# Fitting a minibinder around a target's loop tryptophan

A tryptophan on a loop, with several arginines nearby, is the landmark of this binding site on UPF0235 protein HVN35_01075 from Methanobacteriaceae. The binder is a helical protein of 83 residues. Every structure and binding outcome here is computed rather than measured.

Target: MNRVQSTAKGITVNIEVSPNSSKFQITGYNQWRQTLEVKIKAPPSKGKANKEIMKEFSKLTGYETEIVSGHKSRRKTLRINGITEQSFVNILKKLKIDL

Starting binder: GGEEEEEAEDEAEIRRMLREDLRFLRRFMASMSPAEQRRAARRMGRQYMRDLRRLFPSQDLRGIRRELRRSLRRILRELAAAQ

A model of the two together, with the target as the first chain:
């Protein structure tokens, strides 16, 4: 489902990315920085890491994910189009991650 | 780029992160009591260094740790003065 438009449908989320891991994994949430902690398999090179992140978050949520800032940084902002905040929170709760 | 170039880029990123994070941490602590602020600064400072070691495992973080400690002491002093 790809609703990329000016309506307020979807969410943004800030993430911190640890590269060169053995598997993709959302490992926690930092309350004072308000960021998800994410491990990825790709090395820190910008193209591979960004592709893995968009693919894995789209697979996890069922919605299209794009990076809207931080393309060259370990800190990135994602937009997940079409998902509600509650659905995303529920997905994270299944992974034992509380926002 | 080479190894030296990657270290310089990582160090620059760490310092940008530190500046941003200190602003967030100050805001987060501003509503706490002074005793709570001191406890939060110690706990969150230790966690922050663990996070940086995870994000940047090959970086020498000793200078960053010293800067973090100095900055947290300054923030605590400034928050106390604003009471």
């Amino acid at each position: 489902m790809n609703r990329v438009q000016s309506t307020a449908k979807g969410i943004t989320v800030n993430i911190e990315v640890s590269p060169n891991s053995s598997k993709f994994q959302i490992t926690g949430y930092n309350q004072w920085r308000q960021t998800l902690e994410v491990k990825i398999k790709a090395p820190p090179s910008k193209g591979k890491a960004n592709k893995e992140i968009m693919k894995e978050f789209s697979k996890l949520t069922g919605y299209e994910t794009e990076i809207v800032s931080g393309h060259k940084s370990r800190r990135k902002t994602l937009r997940i189009n079409g998902i509600t905040e509650q659905s995303f929170v529920n997905i994270l709760k299944k992974l034992k991650i509380d926002l | 780029g080479g190894e030296e170039e990657e270290e310089a880029e990582d160090e620059a990123e760490i310092r940008r992160m530190l500046r941003e994070d200190l602003r967030f941490l100050r805001r987060f602590m501003a509503s706490m009591s002074p005793a709570e602020q001191r406890r939060a600064a110690r706990r969150m400072g230790r966690q922050y260094m663990r996070d940086l070691r995870r994000l940047f495992p090959s970086q020498d973080l000793r200078g960053i740790r010293r800067e973090l400690r100095r900055s947290l002491r300054r923030i605590l002093r400034e928050l106390a003065a604003a009471q």

At the start, binder Phe24 and Leu25 on helix 1 join Met44 and Tyr48 on helix 2 around target Trp32. Binder acids pair with the target's arginines: Asp10 and Glu13 with Arg74, Glu20 and Asp21 with Arg75, and Asp51 with Arg33. Each trial makes swaps in the incumbent, the best binder so far.

## The arginines and their partners

In trial 1, Glu13→Tyr/Asp21→Glu/Asp51→Glu seems to diminish predicted affinity sharply. Tyrosine cannot replace Glu13's salt bridge to target Arg74, and the longer acids may fit target Arg75 and Arg33 poorly. The variant has no reliable placement, so its contacts are unknown.

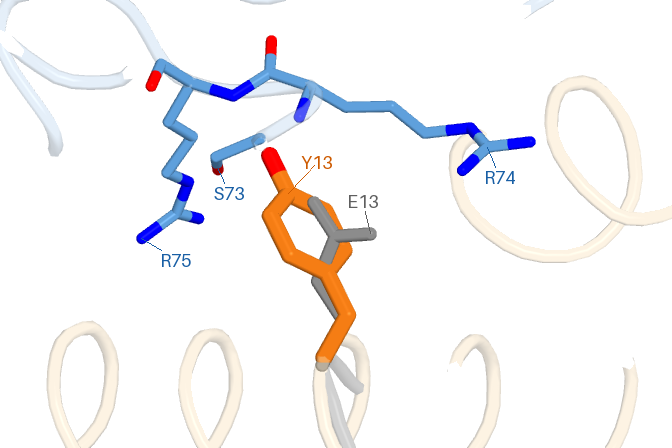
Glu13→Tyr is overlaid on the earlier pose near target Ser73, Arg74 and Arg75, with the old side chain gray, the new orange and the target's residues blue. Here and below, any dashes link polar atoms that lie close in one sampled model; the text counts only contacts that most of the models share.

According to the prediction, trial 2's Met44→Leu/Leu55→Val/Phe56→Trp makes the binder worse at holding the target. In the incumbent, Met44 rests on target Trp32, Leu55 makes a backbone hydrogen bond to target Arg74, and loop residue Phe56 leans on that arginine. The new shapes may spoil this fit, though the pose is too uncertain to tell.

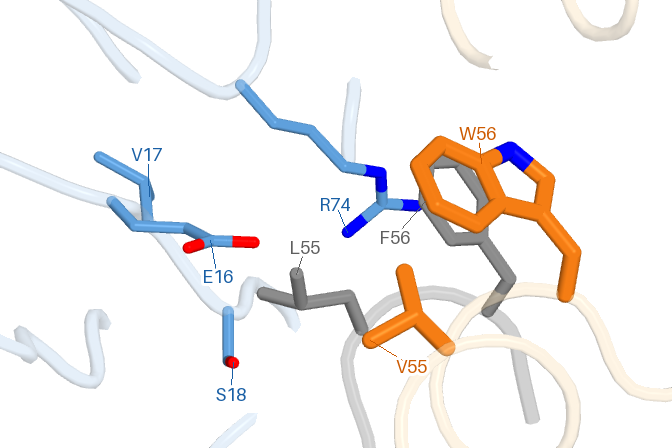
Leu55→Val and Phe56→Trp appear with target Glu16, Val17, Ser18 and Arg74.

If trial 3's Met17→Leu/Asp21→Arg/Arg54→Ser is tested, it is expected to come out far behind the incumbent. Met17 and Asp21 originally meet target Arg75, while Arg54 pairs with target Glu37. No dependable pose emerges, but a positive charge at position 21 plausibly repels the target's arginines.

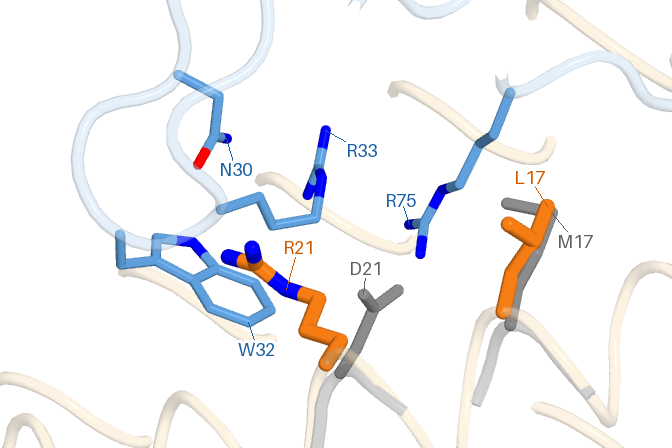
Asp21→Arg and Met17→Leu are overlaid on the earlier pose near target Trp32, Arg33 and Arg75.

What trial 4's Glu13→Phe/Arg54→Lys/Leu55→Ile does, basically, is greatly reduce predicted binding. Phenylalanine lacks the carboxylate that Glu13 offers target Ser73 and Arg74, and branched isoleucine may disturb position 55's backbone bond. The new contacts again cannot be trusted, and the starting design stays.

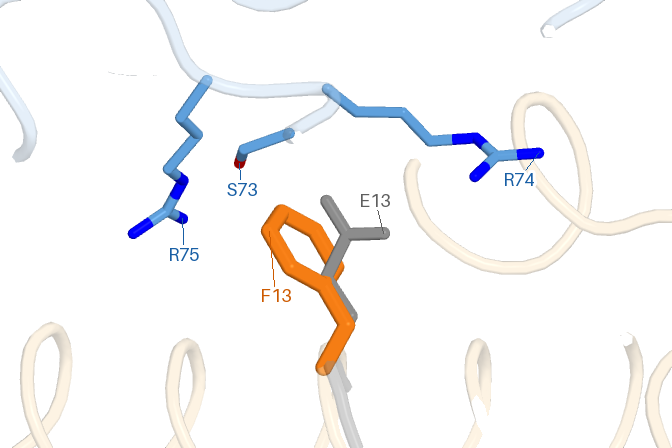
Glu13→Phe is overlaid on the earlier pose near target Ser73, Arg74 and Arg75.

## The tryptophan loop and neighboring strands

What trial 5's Phe24→Leu/Tyr48→Phe variant does to predicted binding, relative to the incumbent, is improve it. Leu24 keeps contact with target Trp32 and adds Arg33, while Phe48 leaves the tryptophan and only grazes target Arg75. Binder Asp21 gains a salt bridge to target Arg33. Binder Arg54 moves away from that like charge and trades target Glu37 for Glu16. Better charge pairing may contribute, although binder Asp51 now sits near Glu16 too. Both swaps carry forward.

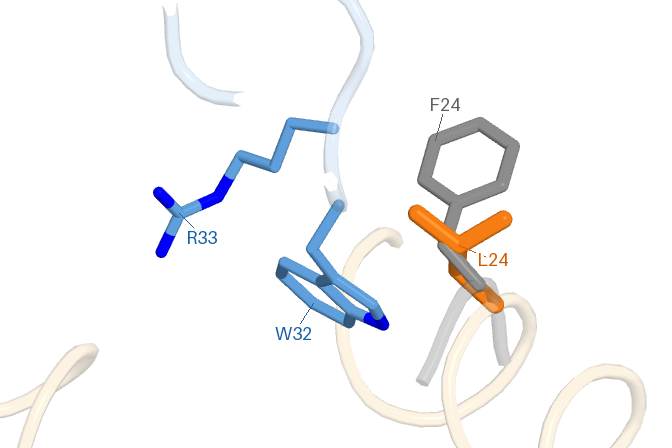
Phe24→Leu appears with target Trp32 and Arg33.

In trial 6, Glu13→His/Asp21→Asn/Asp51→Ser seems to diminish modelled affinity severely. The acids' salt bridges to the target's arginines vanish and the binder docks differently, with Asn21 against target Lys59 and neither His13 nor Ser51 holding a partner. Together, these charges probably help set the binder's position.

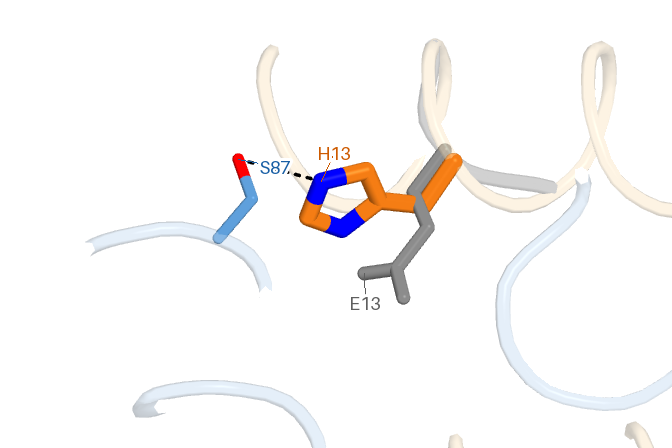
Glu13→His appears with target Ser87, with the old binder overlaid on the new pose.

According to the prediction, trial 7's Leu18→Phe/Arg54→Glu/Leu55→Met makes the binder better at holding the target. Met55 loses target Ser18 but keeps the packing against Glu16 and Arg74, along with the backbone bond. Glu54 gives up the bonds to target Glu16 and Ser18, suggesting they are dispensable, and position 18 stays off the interface. Binder Gln47 gains a hydrogen bond to target Trp32. No single swap can claim the gain, and all are kept.

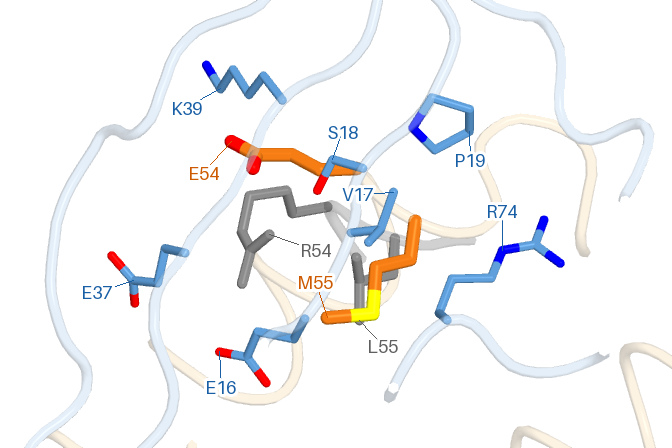
Leu55→Met and Arg54→Glu appear with target Glu16, Ser18, Pro19, Lys39 and Arg74.

If trial 8's Phe48→Trp/Asp51→Ile/Phe56→His is tested, it is predicted to finish far behind the incumbent. Trp48 only brushes the target, Ile51 exchanges a salt bridge with target Arg33 for packing on Arg74, and His56 lets go of Arg74. The binder shifts, and its Glu9 and Asp10 lose salt bridges to target Lys46 and Arg74. The missing charge and ring may both have been steadying the pose.

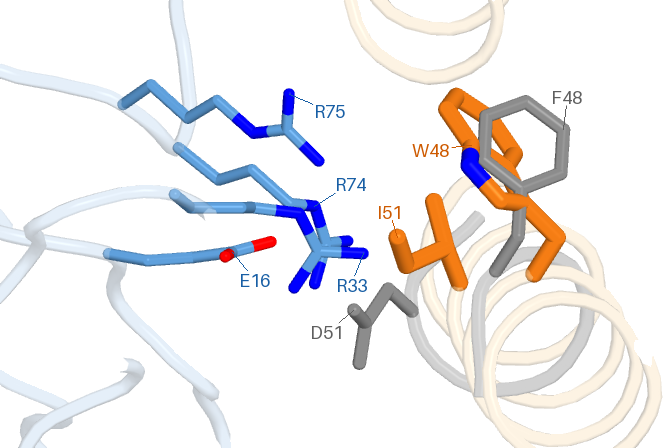
Asp51→Ile and Phe48→Trp appear near target Arg33, Arg74 and Arg75, with the old binder overlaid on the new pose.

What trial 9's Leu24→Phe/Glu54→Arg/Gln59→Gly does is cut predicted binding steeply. Phe24 still touches target Trp32 and Arg33, Arg54 regains its hydrogen bond to target Ser18, and position 59 has no lasting partner either way. The contacts do not explain the loss, though glycine might loosen the binder's loop.

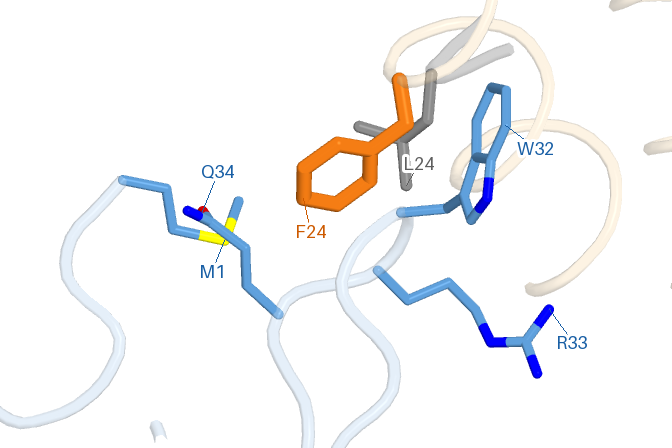
Leu24→Phe appears with target Trp32, Arg33 and Gln34.

What trial 10's Phe18→Leu/Ser31→Asp/Phe48→Tyr variant does to computed binding is improve it. Where Phe48 merely skims target Arg33, Tyr48 settles against both it and Trp32, a natural setting for an aromatic ring. Binder positions 18 and 31 remain off the interface. Binder Pro57 now meets target Pro19, although Glu9 and Glu13 lose their salt bridges to the target. The added packing may outweigh those losses, and this variant becomes the incumbent.

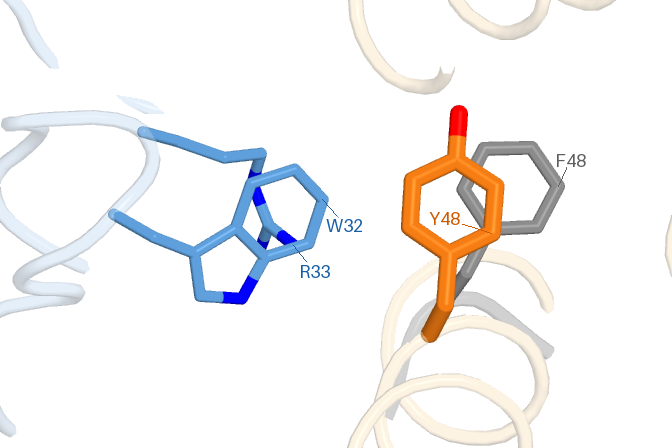
Phe48→Tyr appears with target Trp32 and Arg33.

## The binder's packing face and the helices behind it

In trial 11, Glu6→Asp/Leu25→Val/Phe56→Tyr seems to diminish predicted affinity greatly. Asp6 loses a faint touch on target Lys46, but Val25 still meets target Trp32 and Tyr56 still meets target Arg74. Such similar contacts leave the large drop unexplained.

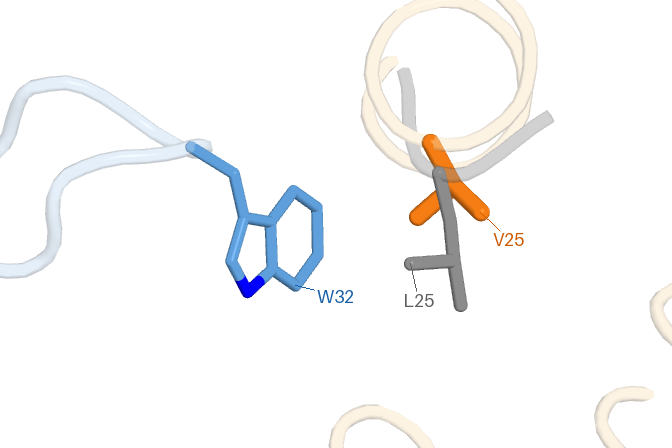
Leu25→Val appears with target Trp32.

According to the prediction, trial 12's Leu24→Tyr/Met55→Thr/Phe56→His makes the binder much worse at holding the target. The swaps put more polar side chains where the incumbent covers target Trp32, Glu16 and Arg74. Poorer packing is a reasonable guess, but the variant cannot be placed with confidence.

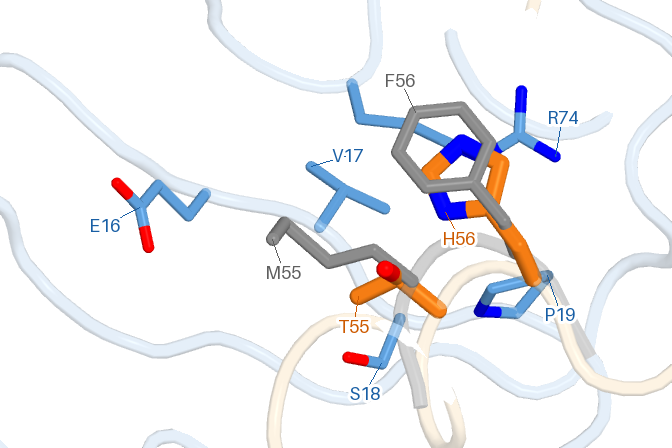
Met55→Thr and Phe56→His are overlaid on the earlier pose near target Glu16, Ser18, Pro19 and Arg74.

If trial 13's Glu11→Ala/Leu18→Phe/Leu72→Met is tested, it is expected to come out ahead of the incumbent. None of these positions, on helices 1 and 3, steadily touches the target before or after. Elsewhere, binder Glu9 regains target Lys46, Gln47 hydrogen-bonds to target Asn30, and Tyr48 loses target Arg33. The benefit is presumably indirect, perhaps through how the helices sit together. All three swaps carry forward.

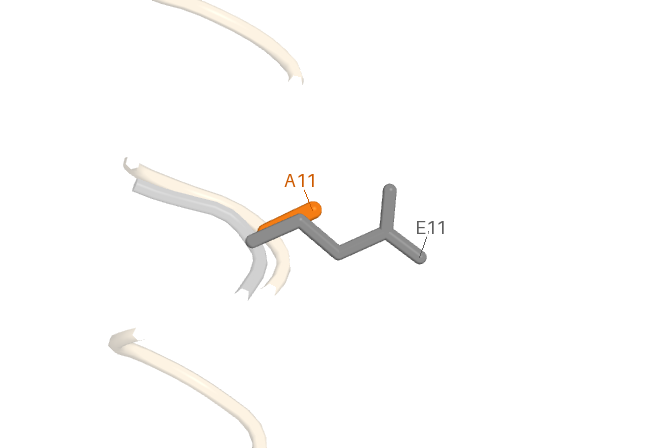
Glu11→Ala appears with no target residue close enough to draw.

## The end of helix 2 and its loop

What trial 14's Glu13→Asp/Asp51→Glu/Phe56→Asn does, basically, is reduce predicted binding by a wide margin. Asp13 loses the hydrogen bonds to target Ser73 and Arg74, and Glu51 loses the salt bridge to target Arg33. Asn56 hydrogen-bonds to target Arg74 in place of packing, and the pose slips. Both acids keep their charge, so side-chain length may matter as well.

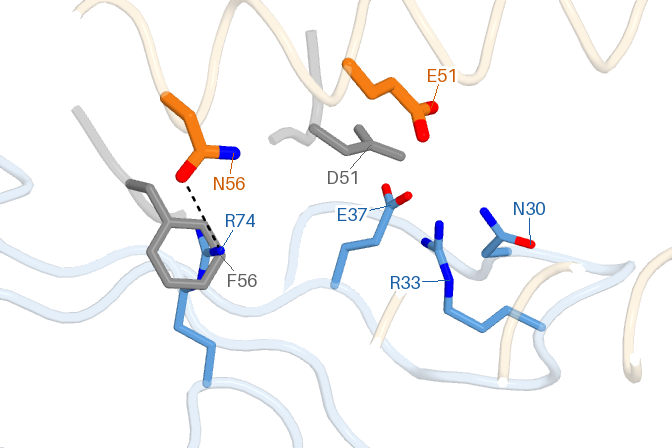
Asp51→Glu and Phe56→Asn appear with target Asn30, Arg33, Glu37 and Arg74.

What trial 15's Glu6→Asp/Leu25→Phe/Phe56→Thr variant does to modelled binding is reduce it heavily. Phe25 stays on target Trp32 and Asp6 grazes target Ser45 instead of Lys46, but Thr56 loses target Arg74. The links to target Lys46 and Asn30 from binder Glu9 and Gln47 also go. Threonine may be too small to cover an arginine as a ring does.

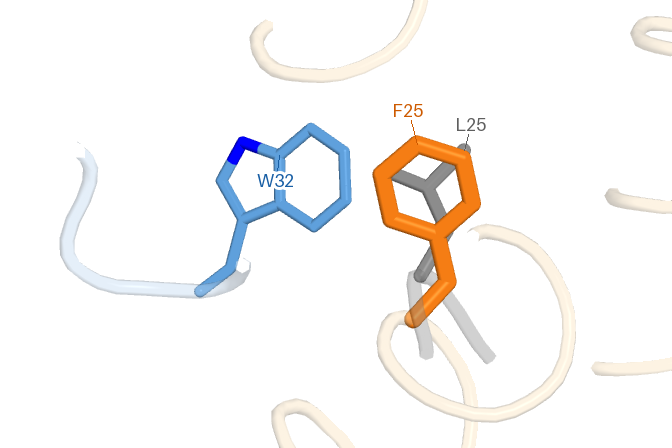
Leu25→Phe appears with target Trp32.

In trial 16, Met17→Leu/Asp51→Gln seems to diminish predicted affinity. Leu17 keeps contact with target Arg75. Gln51 removes a negative charge near target Glu16 and Glu37, and hydrogen-bonds to Glu16 and Arg33. That relief may not repay the lost salt bridge to target Arg33, especially as binder Gln47 and Met55 also lose contacts. The incumbent stays.

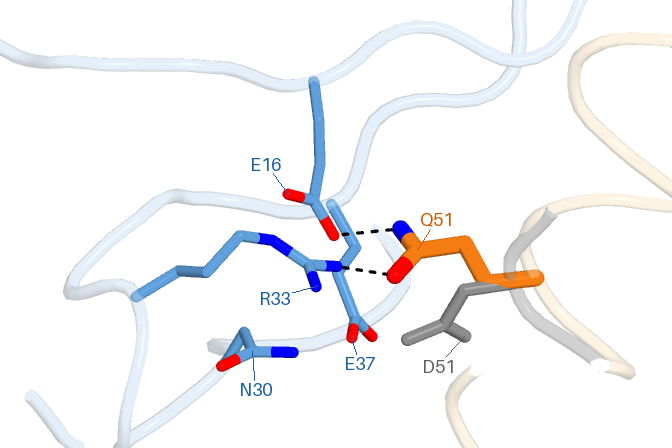
Asp51→Gln appears with target Glu16, Asn30, Arg33 and Glu37.

## The whole interface

The best design comes from trial 13 and is predicted to bind far better than the start, with a confidently modelled interface. It carries Glu11→Ala/Leu18→Phe/Phe24→Leu/Ser31→Asp/Arg54→Glu/Leu55→Met/Leu72→Met.

Final binder: GGEEEEEAEDAAEIRRMFREDLRLLRRFMADMSPAEQRRAARRMGRQYMRDLREMFPSQDLRGIRRELRRSMRRILRELAAAQ

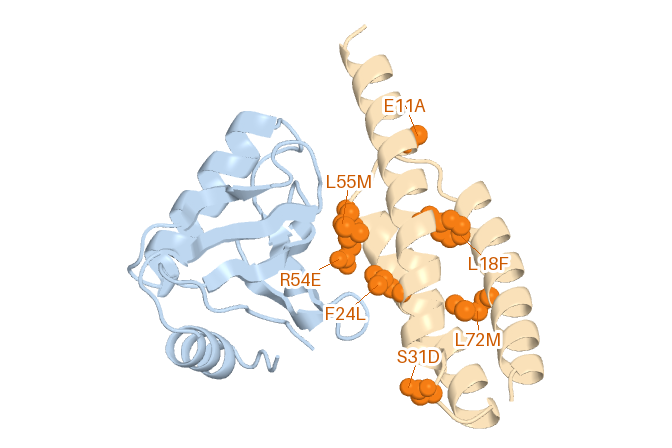
The final complex shows the target in pale blue and the binder in pale orange, with side chains that differ from the start as orange spheres.

The predictions favor a hydrophobic cradle for target Trp32, built from binder Leu24, Leu25, Phe28, Met44 and Tyr48. Around it they favor well-placed binder acids: Glu9 for target Lys46, Asp10 for Arg74, Asp21 for Arg75 and Asp51 for Arg33, with Glu13 hydrogen-bonding to target Ser73 and the Arg74 backbone. They also favor nonpolar cover for the target's arginines, from binder Met17 on Arg75 and from Met55 and Phe56 on Arg74.

Because the swaps come in groups, advice on any single position is an inference. Within that limit, the predictions favor keeping both charge and length at binder positions 13, 21 and 51, methionine at 17 and leucine at 25. They disfavor β-branched valine, isoleucine or threonine at 55, and every replacement tried for Phe56, even another aromatic ring.